# A nanobody interface with an ACB domain-containing protein

## The starting design

The target was an ACB (acyl-CoA-binding) domain-containing protein from leotiomyceta, and the binder was a nanobody of 113 residues. Every structure and binding outcome described here came from computational prediction, and none was measured.

Target sequence: MVAQSAEFTKATEESKKLKSKPNNDQLLKLYALYKIGTGEDFSKATAPGMFDMTGKAKYNAWKAEVEKGTKPEDAQKEYVKFVEELKSSLGFNA

Starting binder sequence: EVQLVESGGGVVQPGGSLRLSCVASRITFSSHDFAWYRQTPGNQRDWLATIFSFGLEMYADSVKGRFTVSRDNAKNTVYLQMNSLRPEDTALYYCRDDDDGYWGQGTLVTVSS

Predicted starting complex, target first:
Amino acid sequence: MVAQSAEFTKATEESKKLKSKPNNDQLLKLYALYKIGTGEDFSKATAPGMFDMTGKAKYNAWKAEVEKGTKPEDAQKEYVKFVEELKSSLGFNA
Amino acid sequence: EVQLVESGGGVVQPGGSLRLSCVASRITFSSHDFAWYRQTPGNQRDWLATIFSFGLEMYADSVKGRFTVSRDNAKNTVYLQMNSLRPEDTALYYCRDDDDGYWGQGTLVTVSS
């Protein structure tokens, strides 16, 4: 079980207040970092079915981040950093 | 035990709006991602939108700007708000739990004048 930092928790709330919506690649990056940052175990992930294109994209994004060796604590920090970048590039409704 | 029930389908004129609901019978609703699909006769199911457990959404290009997916974790419910409906949107609409792969029974939307 992975404790979530206050910064990470804040970032998940702030990502919902962006003025412009992130594109799908940005969303998949947030997804992958979120899964690792919350301690989800990729070895238990169900591989997507042949026709499940969005499930395939999510699975592959999560897998790629795991293969980089990203640890939960670092994923939380990277999530926070990425949300700050999105606030700058997409705008933020405080 | 696990059951997804879609509702809110019906007959609507072109340019109209409908709001679909998907009620899930699950303890783990808040940690799961959900998606909407639709199917026309003779075709495979097409992905429309995904609502992530962390509250963000993804959309297929064909519905971007017209459809909005949302969730209410207190009610174990996922919504699909459909605006500016076209005859091409006529289909059986399915809710899916992306984490477990379960599908609902579908709700029919007919867009016709």

Residues were numbered sequentially along each chain, without an antibody numbering scheme. The binder sat on a largely helical surface, with CDR2 supplying most of the nonpolar contact. Its F52 lay against target Y31 and K58, F54 against L30, Y31 and Y34, L56 against S15, K16 and L27, and M58 against N24, L27 and L28.

Salt bridges joined binder D33 and D98 to target K58, binder E57 to K21, binder D99 to K35, and binder R96 to D52. From the binder's framework, Y37 hydrogen-bonded to target D52 and W47 rested on target T54.

Each variant carried one swap in the binder and was compared with the best design so far.

## CDR2 beside target Y34, and CDR3

The CDR2 swap S53->K was predicted to be harmful. Serine had only grazed target Y34, whereas lysine packed against it and formed a salt bridge with target E40. Binder Y59 also gained a backbone hydrogen bond to target N24. However, the lysine lay near the like charge of target K35, whose salt bridge with binder D99 disappeared. Crowding and repulsion may have outweighed the gains.

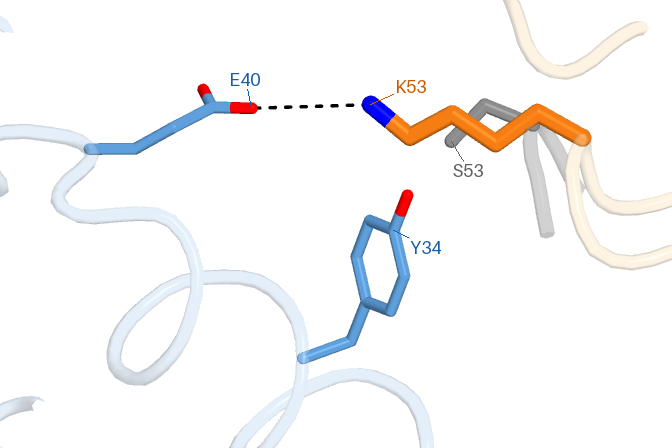
S53->K beside target Y34 and E40, with the old side chain in gray, the new one in orange and target residues in blue. Each close-up shows one of several predicted models, with close polar atoms joined by dashes; the text goes by what most predictions agree on, which may be fewer bonds.

D100->T, in CDR3, was predicted to be harmless, with little change either way. Neither residue kept steady contact with the target, which probably explained why the charge was dispensable. The starting design was retained.

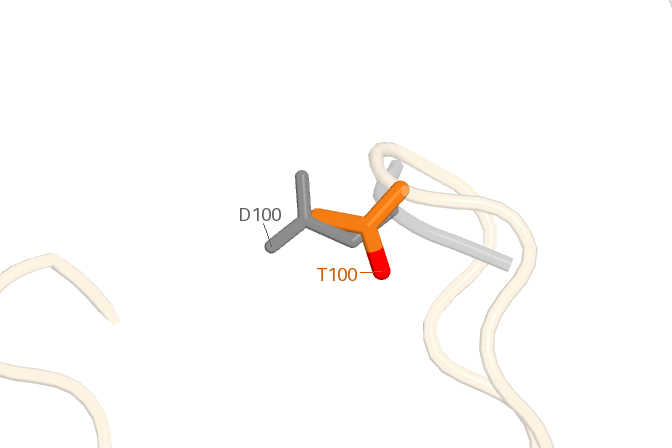
D100->T, with no target residue near enough to be drawn.

For S53->I, the prediction was a harmful effect. Isoleucine pressed against target Y34 more fully than serine had, but binder L56 lost touch with target K16. Since this side chain was uncharged, bulk itself seemed a liability, perhaps because it shifted the loop.

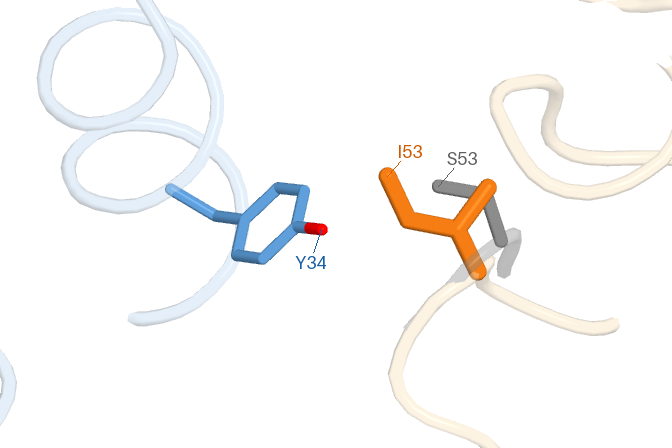
S53->I next to target Y34.

## CDR2 along target S15 to L28

M58->L was computed to be harmful. Leucine preserved the methionine's contacts with target N24 and L27 but did not reach L28. Both side chains are hydrophobic, so the difference may have been one of shape, with the longer, unbranched methionine adapting more easily to the surface.

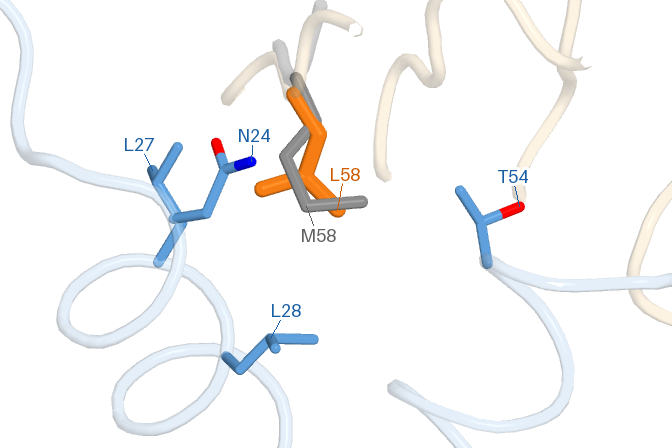
M58->L with target N24, L27, L28 and T54.

The swap L56->W was predicted to do harm. Leucine had nestled against target S15, K16 and L27. Tryptophan kept L27, reached K21 and P22, and hydrogen-bonded to the S15 backbone, but gave up K16. Binder E57 traded its salt bridge with target K21 for a backbone hydrogen bond, and binder F54 came away from target Y34. The large ring apparently made its contacts at its neighbors' expense.

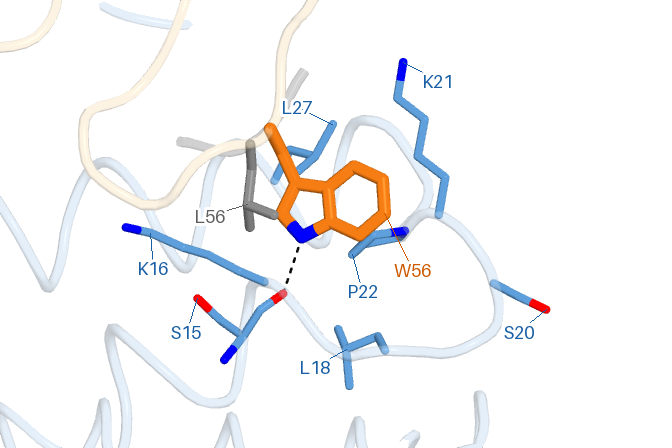
L56->W among target S15, K16, K21, P22 and L27.

Y59->N, also in CDR2, was predicted to be helpful. Tyrosine had only brushed target K21 and N24. Asparagine hydrogen-bonded to K21, and binder E57 added packing against that lysine. A more flexible polar side chain may have suited this edge better than an aromatic ring. The swap was carried forward into the best design so far.

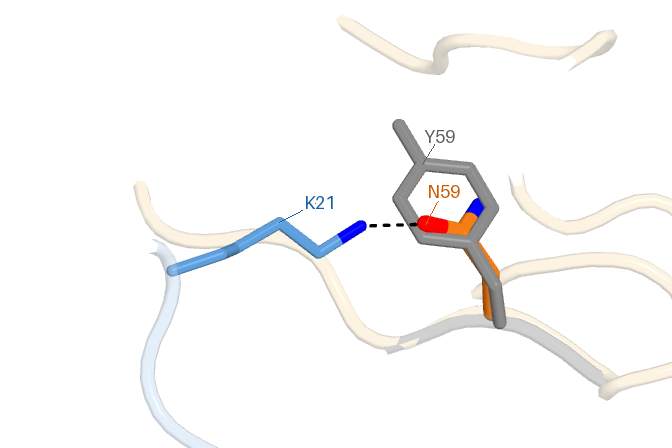
Y59->N beside target K21.

## CDR2 and CDR1 around target Y31

The model rated F52->Y, in CDR2, as very harmful. Tyrosine retained the phenylalanine's packing on target Y31 and K58 and added L27, while binder Q44 gained contact with target F51. Along CDR2, however, L56 lost target K16, E57 lost its packing on K21, and M58 lost L28. A hydroxyl is costly to bury without a partner, and accommodating this one may have displaced the loop.

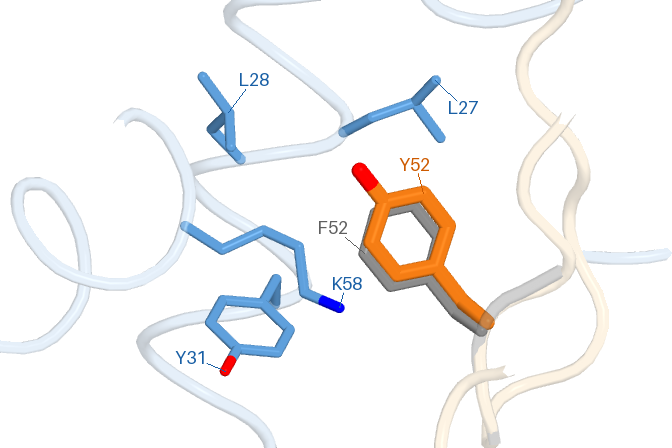
F52->Y with target L27, L28, Y31 and K58.

S53->A was predicted to be helpful and joined N59 in the best design so far. Alanine, like serine, made only glancing contact with target Y34, and binder M58 no longer reached target L28. The contacts thus did not explain the gain, although a small side chain was consistent with the costs of lysine and isoleucine here.

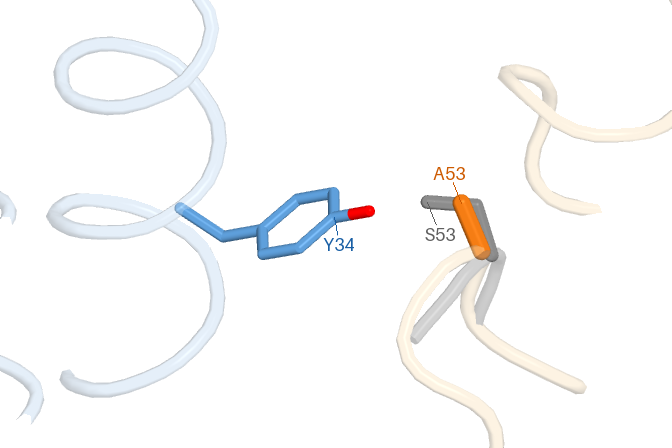
S53->A next to target Y34.

In CDR1, D33->N was predicted to be highly harmful. Aspartate had formed a salt bridge with target K58, whereas asparagine merely skimmed target Y31, K35 and K58. Binder L56 also lost target K16. Because the two side chains are nearly the same size, the result pointed to a need for the negative charge.

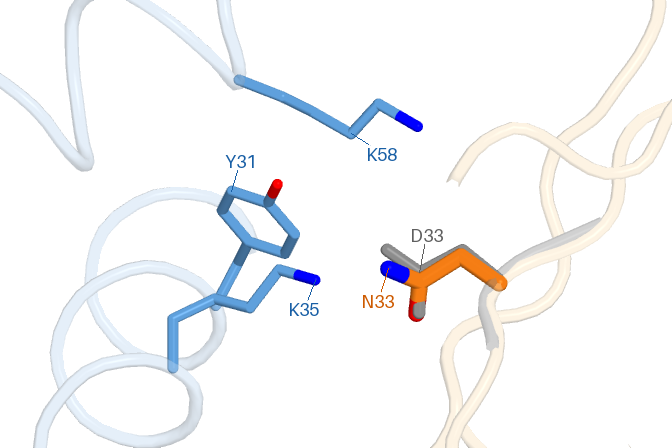
D33->N near target Y31, K35 and K58.

F54->D, in CDR2, was expected from the modelling to be severely harmful. The phenylalanine had lain across target L30, Y31 and Y34. Aspartate retained only Y34 from that patch, and neither its backbone hydrogen bond to target K16 nor the return of binder M58 to target L28 compensated. A small charged group was probably a poor cover for this nonpolar, aromatic surface.

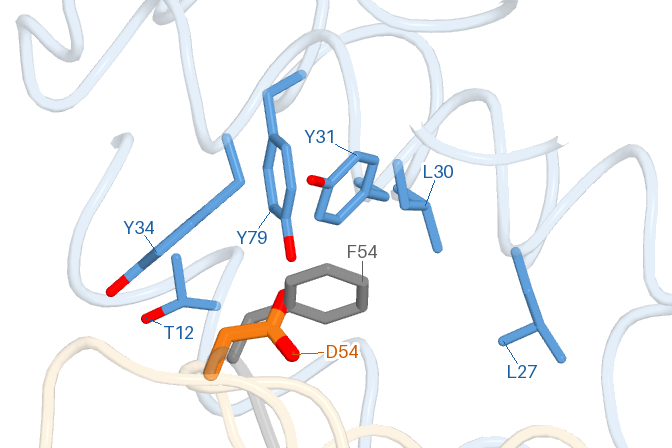
F54->D with target T12, L27, L30, Y31, Y34 and Y79.

## CDR3 and CDR2 at the target's loops

The CDR3 swap G101->L was predicted to be helpful. Glycine had made no lasting contact, but leucine reached target T46, in a loop, without any other contact being lost. It plausibly extended the interface by covering the threonine's nonpolar face. The best design so far now carried A53, N59 and L101.

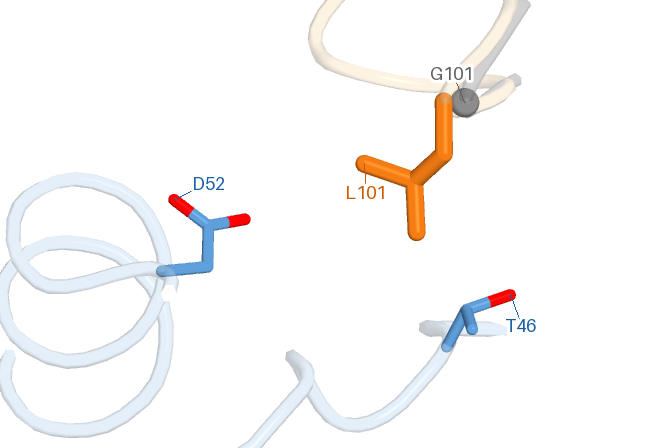
G101->L near target T46 and D52.

A strongly harmful effect was predicted for L56->T. Of the leucine's partners, target S15, K16 and L27, threonine held only L27. The shorter, more polar side chain seemed unable to span the site.

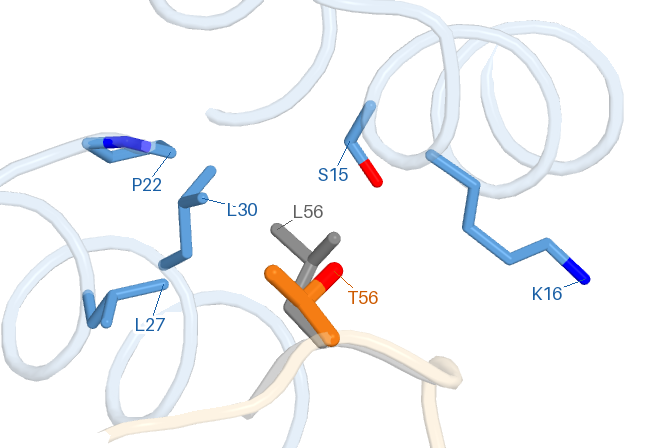
L56->T with target S15, K16, P22, L27 and L30.

R96->P, at the base of CDR3, was computed to be very harmful. The arginine's salt bridge with target D52 vanished, and proline made no stable contact in its place. Binder D99 also lost its bridge with target K35, although M58 regained target L28. Proline both removes the charge and restricts the backbone, and this variant could not separate those effects.

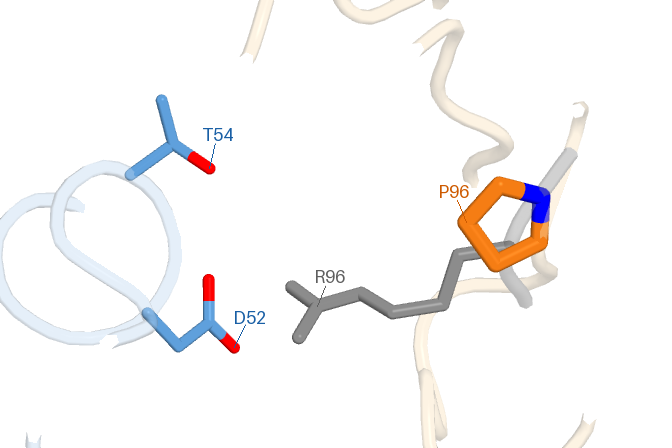
R96->P near target D52 and T54.

## CDR2 and CDR1 on the target's helices

A53->D was predicted to be markedly harmful. Aspartate packed against target Y34, which alanine had hardly touched, and binder M58 recovered target L28. Positive, neutral and negative side chains larger than serine had now all fared poorly here, suggesting limited room. Placing a charge against the ring may have added to the cost.

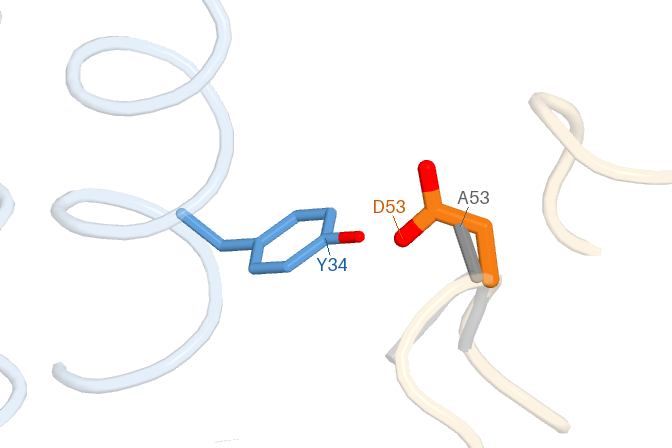
A53->D next to target Y34.

When M58->L was applied to the current best design, its predicted effect was strongly harmful. Both residues contacted target N24 and L27, and binder L56 gained target P22, so the contacts offered no clear explanation. Methionine already lacked the L28 contact in this background, which made its shape or flexibility a likelier reason for the preference than reach to L28.

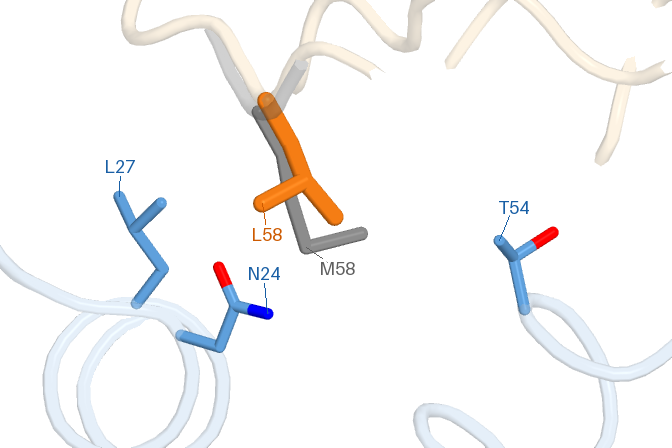
M58->L with target N24, L27 and T54.

The prediction for L56->F was a large harmful effect. Phenylalanine kept target S15 and L27 but exchanged K16 for P22. Tryptophan and threonine had also lost K16, suggesting that the site suited the size and shape of leucine, and that hydrophobicity alone was insufficient.

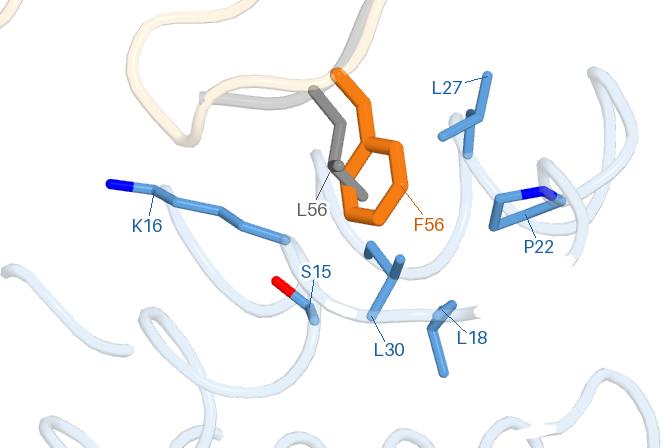
L56->F among target S15, K16, L18, P22, L27 and L30.

D33->K was predicted to be very harmful, and the complex could not be modelled with confidence. Its contacts were therefore unknown. Repulsion from target K58, the aspartate's salt-bridge partner, was a reasonable inference and agreed with the cost of neutralizing this position.

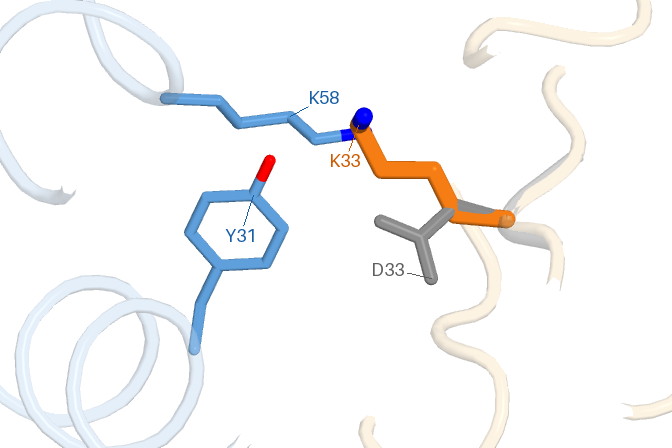
D33->K with target Y31 and K58, the variant overlaid on the earlier design's pose.

## CDR2 at target K21 and Y34

N59->R was predicted to be harmless but no improvement, so asparagine stayed. The hydrogen bond to target K21 gave way to a close pairing of positive charges, and binder E57 lost its packing on K21. The contacts did not account for this tolerance. It suggested that the earlier gain owed more to replacing tyrosine than to the hydrogen bond itself.

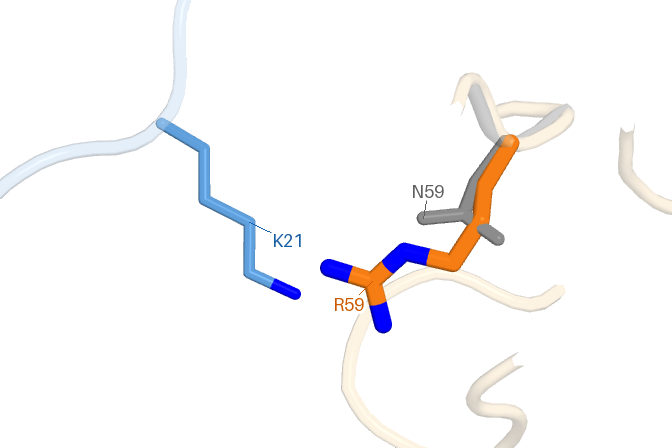
N59->R beside target K21.

F54->L was modelled as highly harmful. Leucine kept target Y34 and picked up T12, but lost the phenylalanine's contacts with L30 and Y31. Binder L56 gained target L30, M58 gained L28, and N59 made a backbone hydrogen bond to N24, while binder D99 lost its bridge with target K35. Together with the aspartate result, this implied that the patch needed a broad aromatic face.

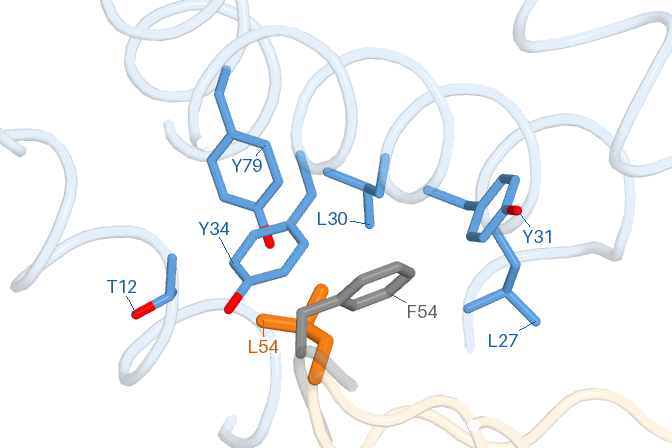
F54->L with target T12, L27, L30, Y31, Y34 and Y79.

## What the target favors

The best design overall combined S53->A, Y59->N and G101->L. It was predicted to bind far better than the starting design, with a confidently modelled interface.

Final binder sequence: EVQLVESGGGVVQPGGSLRLSCVASRITFSSHDFAWYRQTPGNQRDWLATIFAFGLEMNADSVKGRFTVSRDNAKNTVYLQMNSLRPEDTALYYCRDDDDLYWGQGTLVTVSS

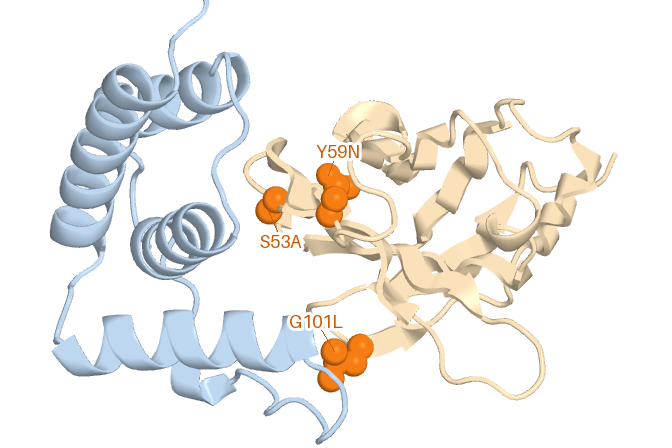
The whole final complex, with the target in pale blue, the binder in pale orange and side chains that differ from the start as orange spheres.

The predictions favored a closely fitted nonpolar core in CDR2: phenylalanine at binder 52 against target Y31 and K58, phenylalanine at 54 across L30, Y31 and Y34, leucine at 56 against S15, K16 and L27, and methionine at 58 against N24 and L27. Binder position 53 did best with alanine.

Around that core, they favored complementary charges, particularly binder D33 opposite target K58 and binder R96 opposite target D52. The bridges from binder E57, D98 and D99 and the packing of binder W47 were present in the final design but were not tested directly. At the margins, asparagine or arginine served at binder 59, leucine at 101 added contact with target T46, and 100 accepted threonine in place of aspartate.

The predictions argued against bulk at binder 53, a hydroxyl on the ring at 52, loss of the ring at 54, aromatic or short polar residues at 56, leucine at 58, loss of the negative charge at 33 and proline at 96. New contacts alone were a poor guide, since many variants gained them and still fared worse, often while disturbing contacts the binder already had.